Engineer: The binder covers a patch of Thermotogota translation initiation factor IF-3 made of a short helical stretch, nearby loops and part of a strand.

The target sequence is: MKKSKDTTIRNEDIKAKELRVIGSDGSQLGIMETKKALQLAYQEGLDLVLVAPNSNPPVAKIMDYGKYKYEKEKREKEAKKKQKKQQLKEMKFRLRIDEHDFNTKVKRIRDFLEAGNKVRAVVMFLGRDIMFTDKGKEILDRVIEKVEDIAEVTRAPKMAGRDMDMILSPKTKK

The starting minibinder is: DEEREELEEEFITEIVENIGDLTDEILDEMGEKYYEKGFTADQLLKILKKNGLIELVMEALAQ

Backbone model:
């Protein structure tokens, strides 16, 4: 989604005649004419930024706007990156999986979980496999045993049509 | 309930009618209709058990 244009009103764009001014150190400088507030910001080599335009009088702060904008954008980018980190990965098993392939798939599941992803583990019952649905739960229980140190079962094994699936979630670390 | 009983009888009829040519692929194709109607694989298995068809189906598939 496109971020909205910078709409922050600052410096000569401020139309109000009087402002409550906050200094660069956070001190309250009181109510003064906008012209004087601009002079104070200029003397420090900083910007006068309108932070509460709907107040009466409006509130402005003397600050380095370029630095503020950069830090704000950096924080927003980091938060967005964090939010996109977790995905749902899927691992499919056939009922007749041999031990080597089972261990390989479990290793992949562990890798997904350690990376912070949820995993949907699925046993597919194809053809005659529908005759052995109880063995499907055994496969999923073995997966649980192999990952219980790093994951929790957030949705227990359940039949859905010709499949049995569960959802594993990584245990949270601070 | 009445619709479900009819579907169960239909499933058994299809199994019996196809028993001579039954393959894993035919069983999968046959099952699709029932999965779409909300059956699960373990429910279809229970229907086969209830009607004494387990050994017959397993023998057919072993061909």
């Amino acid at each position: 989604m496109k971020k909205s244009k910078d709409t922050t009103i600052r410096n000569e764009d401020i139309k109000a005649k009087e402002l409550r001014v906050i200094g660069s150190d956070g001190s309250q400088l009181g109510i003064m004419e906008t012209k004087k507030a601009l002079q104070l910001a200029y003397q420090e080599g900083l910007d006068l930024v309108l932070v509460a335009p709907n107040s009466n009088p409006p509130v402005a702060k003397i600050m380095d706007y370029g630095k503020y904008k950069y830090e704000k954008e950096k924080r927003e980018k980091e938060a967005k990156k964090k939010q996109k980190k977790q995905q749902l990965k899927e691992m499919k098993f056939r009922l007749r999986i041999d031990e080597h392939d089972f261990n390989t798939k479990v290793k992949r599941i562990r890798d997904f979980l350690e990376a912070g992803n949820k995993v949907r583990a699925v046993v597919m019952f194809l053809g005659r496999d529908i005759m052995f649905t109880d063995k499907g739960k055994e496969i999923l229980d073995r997966v649980i045993e192999k990952v219980e140190d790093i994951a929790e079962v957030t949705r227990a094994p359940k039949m859905a049509g010709r499949d049995m699936d569960m959802i594993l979630s990584p245990k949270t670390k601070k | 309930d009445e619709e479900r009983e009819e579907l169960e009888e239909e499933f058994i009829t299809e199994i019996v009618e196809n028993i001579g040519d039954l393959t894993d692929e035919i069983l999968d194709e046959m099952g699709e209709k029932y999965y779409e109607k909300g059956f699960t694989a373990d429910q279809l298995l229970k229907i086969l058990k209830k009607n004494g068809l387990i050994e017959l189906v397993m023998e057919a598939l072993a061909q």

How do they meet?

Analyst: Binder helix 2 lies against target L126, G127, R128 and R162, while helices 3 and 4 cover target I130 through T133. The start of helix 3 also meets target M159 and G161. Residues numbered above 63 are always the target's. All structures and outcomes here are computed, with nothing measured at the bench.

Engineer: What does L27→V/E32→M do?

Analyst: In helix 2, L27 rests on target I130 and E32 forms a salt bridge with R162. The pair is predicted to weaken binding greatly, leaving no reliable pose. Either shorter packing or the lost charge could be responsible.

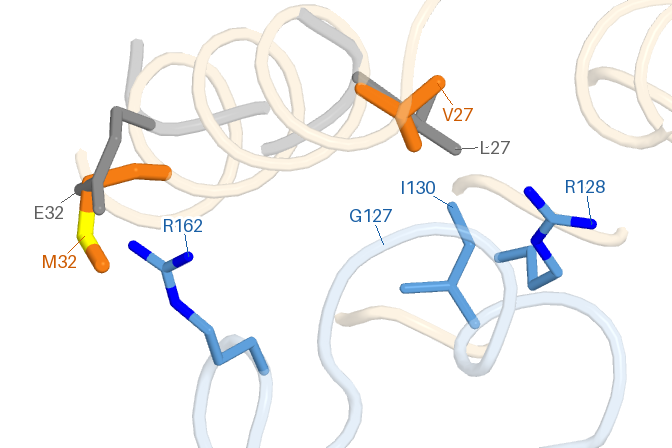
L27→V/E32→M overlaid on the earlier pose, with old side chains gray, new ones orange, and target G127, R128, I130 and R162 blue. Here and below, any dashes link polar atoms that lie close in one sampled model; the text follows the consensus of the predictions, so the two can differ.

Engineer: And Y35→W/L61→W?

Analyst: Y35 in helix 2 lies against target G161 and R162, and L61 in helix 4 touches and hydrogen-bonds to R128. Predicted binding weakens sharply. No convincing complex emerges, perhaps because one or both tryptophans lack room.

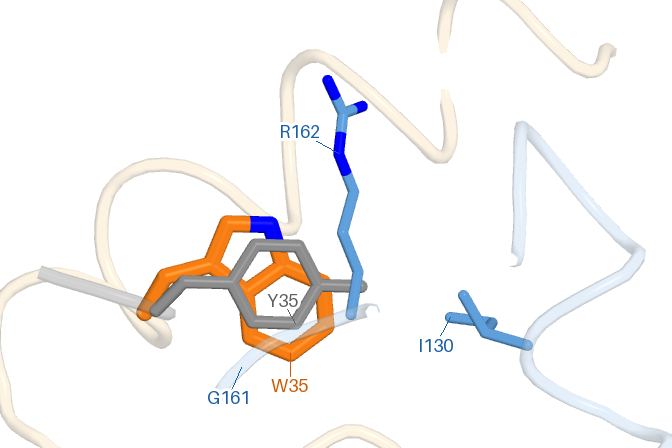
Y35→W beside target I130, G161 and R162.

Engineer: What about D1→S/G31→Q?

Analyst: Neither D1 at the chain's start nor G31 in helix 2 has a steady target contact. This step is predicted to strengthen binding and becomes the incumbent, the design that later changes build on. Q31 hydrogen-bonds to the target's G127 backbone and touches G127 and I130, while L27 shifts from I130 to G127. S1 contacts nothing, so the glutamine's reach and amide are the likelier cause, though not isolated.

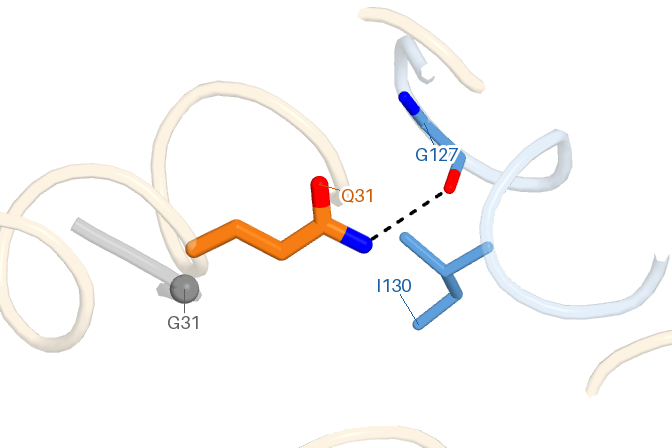
G31→Q beside target G127 and I130.

Engineer: How does D24→A/M58→N fare?

Analyst: D24 in helix 2 holds target R128 through a salt bridge and a hydrogen bond to its backbone, and M58 in helix 4 touches M131. Binding is predicted to be far weaker, with no dependable pose. Losing either the carboxylate or the nonpolar packing might explain it.

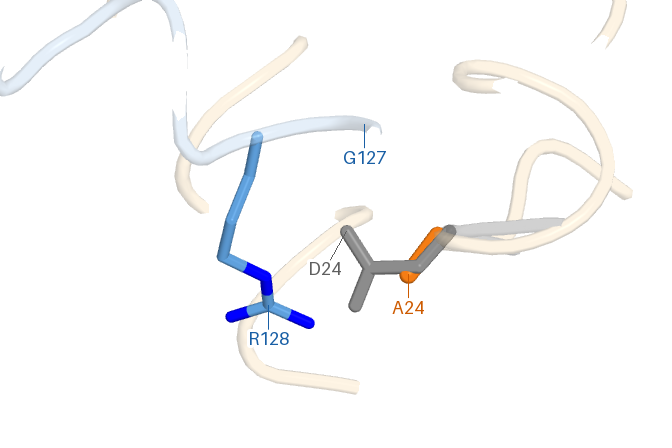
D24→A overlaid on the earlier pose, near target G127 and R128.

Engineer: And A41→M/I54→L?

Analyst: A41 in helix 3 touches target I130 and shares a backbone hydrogen bond with G161, while I54 in helix 4 meets M131. The changes are predicted to weaken binding severely. The binder's placement becomes uncertain, possibly because methionine cannot fit where the backbones come so close.

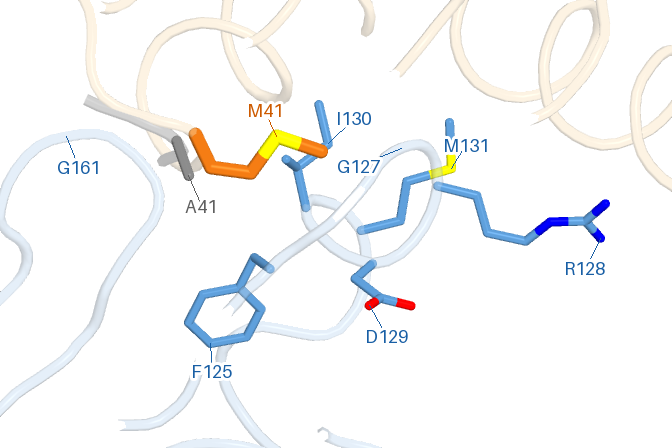
A41→M overlaid on the earlier pose, near target F125, I130 and G161.

Engineer: What about L27→F/I54→L?

Analyst: L27 now touches target G127, and I54 touches M131. Modelled binding weakens. F27 reaches G127, R128 and I130, and L54 keeps M131, but D28 loses its packing against L126, as does Q31 against G127. The ring may crowd its neighbours, though L54 could contribute.

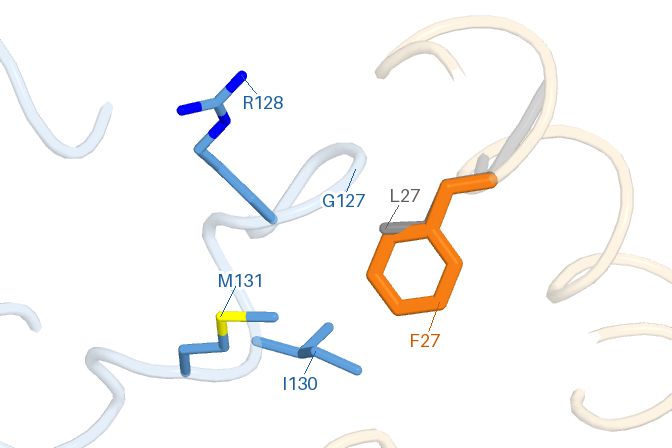
L27→F beside target G127, R128, I130 and M131.

Engineer: What happens with Y35→L/L44→K?

Analyst: Y35 covers target G161 and R162, while L44 in helix 3 only grazes I130. The prediction is much weaker binding, without a credible pose. Leucine may not replace the flat ring, or lysine may put a charge in nonpolar surroundings.

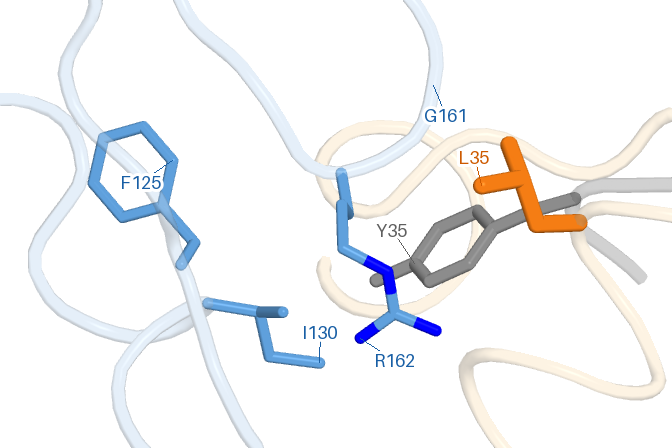
Y35→L overlaid on the earlier pose, near target F125, I130, G161 and R162.

Engineer: And D28→T/A41→E?

Analyst: D28 in helix 2 touches target L126, hydrogen-bonds to the G127 backbone and pairs with R162. A41 sits against I130 and G161. Computed binding weakens greatly, and no pose is trustworthy. Threonine cannot form the salt bridge, and glutamate probably fits the alanine's space poorly.

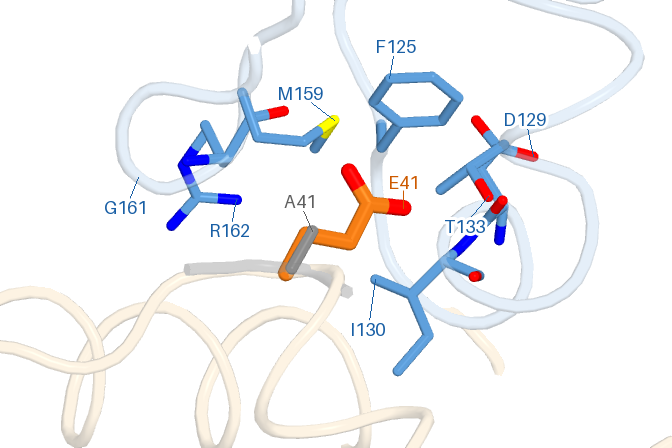
A41→E overlaid on the earlier pose, near target F125, I130, M159 and G161.

Engineer: How about K46→E/I54→V?

Analyst: K46 in helix 3 has no consistent target contact, and I54 leans on target M131. Together the changes are predicted to strengthen binding, and both enter the incumbent. V54 keeps M131, M58 gains R128, and E46 stays clear of the target. These contacts do not settle which change helps.

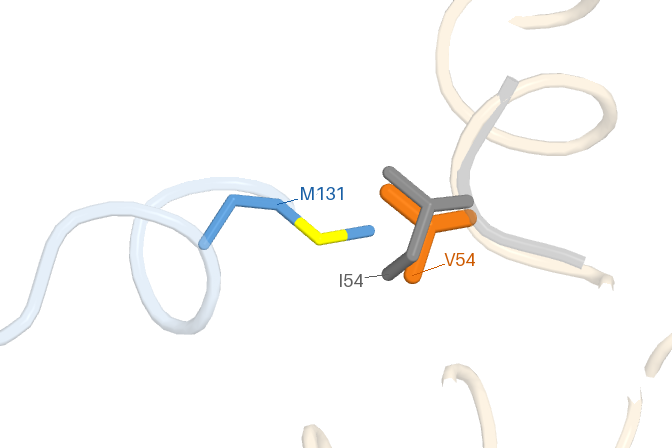
I54→V beside target M131.

Engineer: What does L45→G do?

Analyst: L45 in helix 3 presses against target M131. Its replacement is predicted to strengthen binding greatly, giving a new incumbent. G45 only brushes I130 and M131, but A41 gains R162, D42 gains T133 and L48 gains I130. Glycine usually costs helix stability, yet removing this side chain plausibly lets helix 3 settle closer to the target.

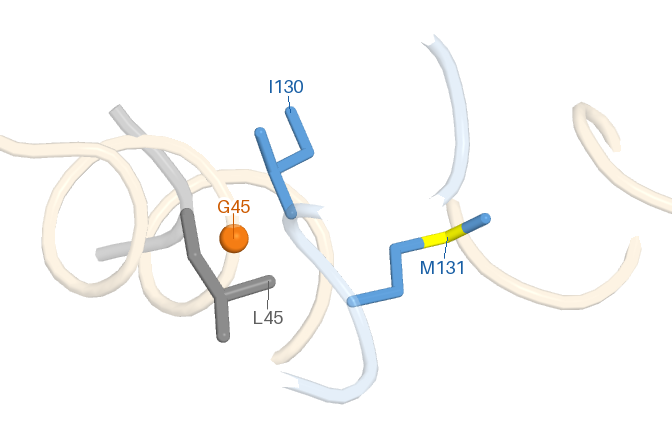
L45→G beside target I130 and M131.

Engineer: And L48→F?

Analyst: L48 in helix 3 contacts target I130 and M131. The change is predicted to weaken binding. F48 keeps both partners and T40 gains G161, but binder K49 loses its packing and its hydrogen bond to the M131 backbone. The larger ring may prop this end of the helix away.

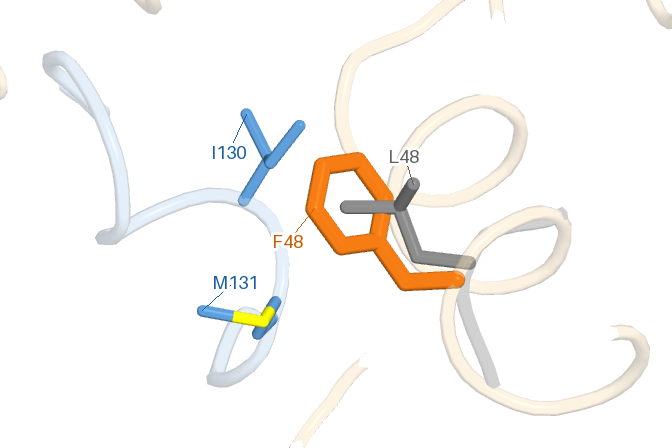
L48→F beside target I130 and M131.

Engineer: What about F11→R?

Analyst: F11 in helix 1 makes only glancing contact with target I130. Predicted binding becomes far weaker, with no reliable pose. So small a contact hardly explains that, but the ring may support the binder's core, where arginine would fit badly.

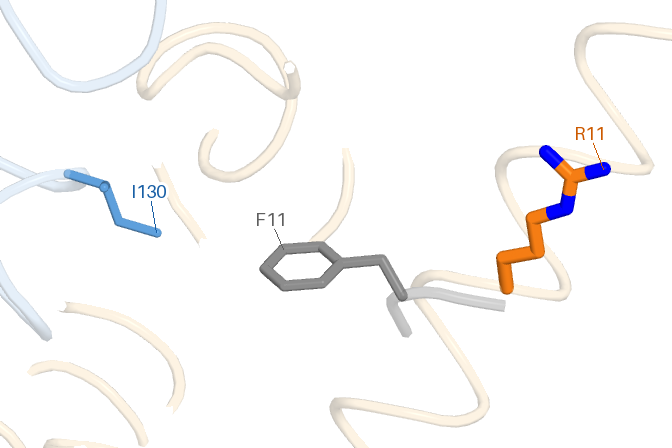
F11→R overlaid on the earlier pose, near target I130.

Engineer: How does D24→P/M58→F fare?

Analyst: D24 pairs with target R128, and M58 now touches R128, M131 and F132. This step is predicted to weaken binding sharply. No clear complex forms in the prediction. Proline removes the charge and may distort helix 2, while phenylalanine may adapt less well than flexible methionine.

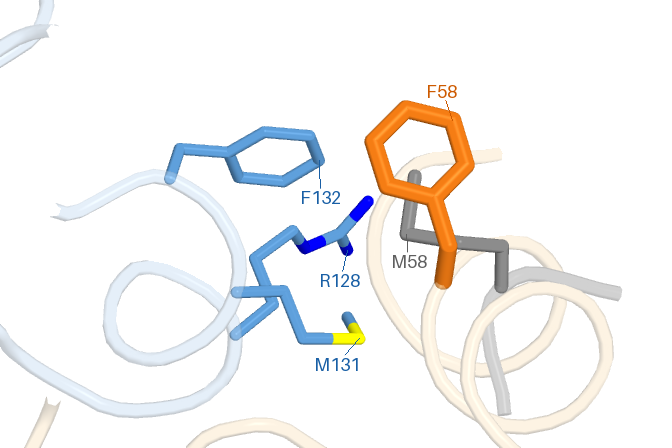
M58→F overlaid on the earlier pose, near target R128, M131 and F132.

Engineer: And D28→K/L48→V?

Analyst: D28 engages target L126, G127 and R162, and L48 spans I130 and M131. Binding is expected to weaken. K28 merely skims L126 and G127, without the hydrogen bond or salt bridge, and V48 loses I130. New contacts from F11 to I130 and T40 to G161 apparently cannot offset the reversed charge and shorter reach.

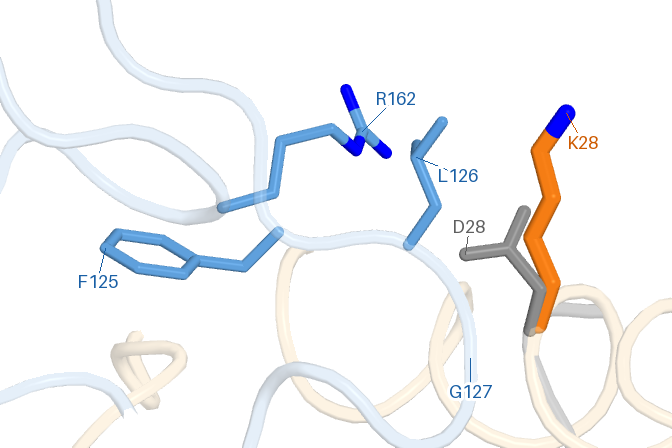
D28→K beside target F125, L126, G127 and R162.

Engineer: What happens with Y35→Q/L48→H?

Analyst: Y35 rests on target G161 and R162, and L48 on I130 and M131. Modelled binding weakens greatly, leaving the pose unresolved. Both changes put more polar groups at packing sites, which is probably unfavorable.

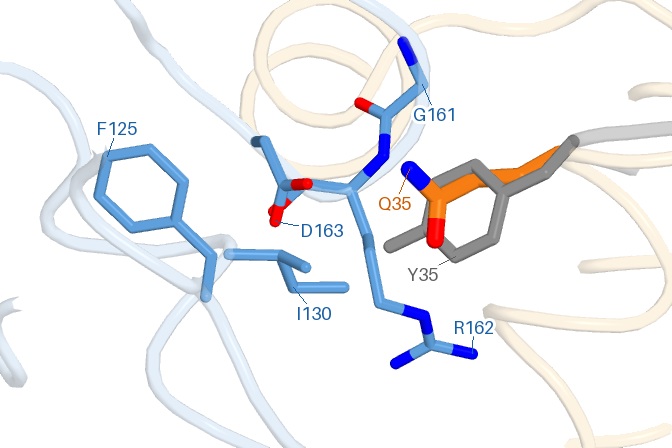
Y35→Q overlaid on the earlier pose, near target G161 and R162.

Engineer: How about A41→F/G45→Y?

Analyst: A41 nestles among target F125, I130 and R162 while bonding to G161, and G45 lightly touches I130 and M131. The pair is predicted to weaken binding severely. There is no convincing pose, as might follow if the rings hold helix 3 off the target.

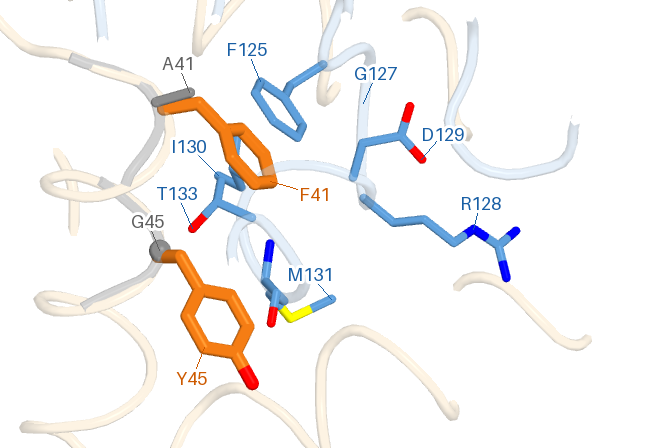
A41→F/G45→Y overlaid on the earlier pose, near target F125, I130 and M131.

Engineer: And A41→V/L44→V?

Analyst: A41 has those same partners, and L44 grazes target I130. Much weaker binding is predicted. V41 keeps the alanine's contacts and adds T133 and M159, while V44 still grazes I130. The added contacts may reflect crowding, and valine's branching suits helices poorly at either position.

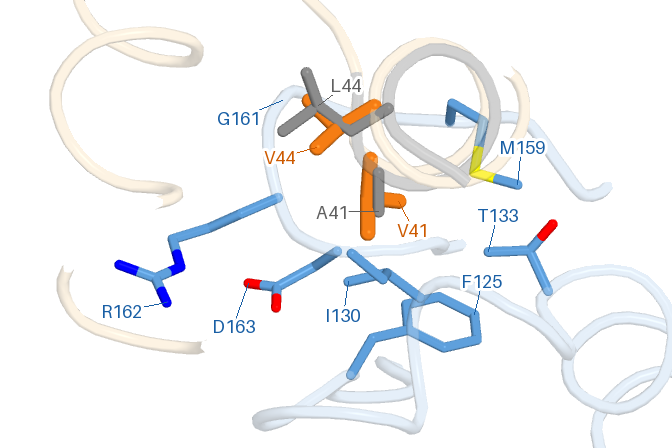
A41→V/L44→V beside target F125, I130, T133, M159 and G161.

Engineer: Which design comes out best?

Analyst: The incumbent carrying D1→S/G31→Q/L45→G/K46→E/I54→V, which is predicted to bind far more strongly than the start, with a confidently modelled interface.

Its sequence is: SEEREELEEEFITEIVENIGDLTDEILDEMQEKYYEKGFTADQLGEILKKNGLVELVMEALAQ

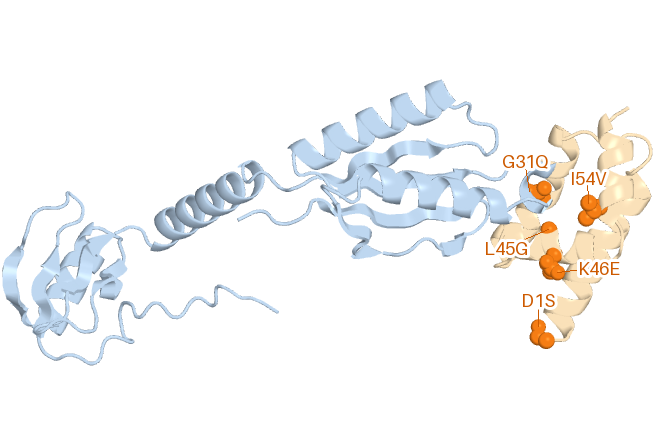
The final complex, with the target pale blue, the binder pale orange and side chains that differ from the start as orange spheres.

Engineer: What does this target want from a binder?

Analyst: Along helix 2, the predictions favor acids at D24, D28 and E32 facing target R128 and R162, glutamine at 31 reaching the G127 backbone, and tyrosine at 35 over G161 and R162. Around target I130 and M131, they favor moderately sized nonpolar side chains at L48, V54, V57 and M58, with K49 bonding to the M131 backbone. Where helix 3 comes close, they favor very small residues: glycine at 45 and alanine at 41, whose backbone bonds to target G161.

They disfavor phenylalanine at 48 and arginine at 11, each tested alone. With less certainty, because those changes come in pairs, they also argue against removing the helix 2 acids, replacing Y35, or adding bulk at 41 and 45.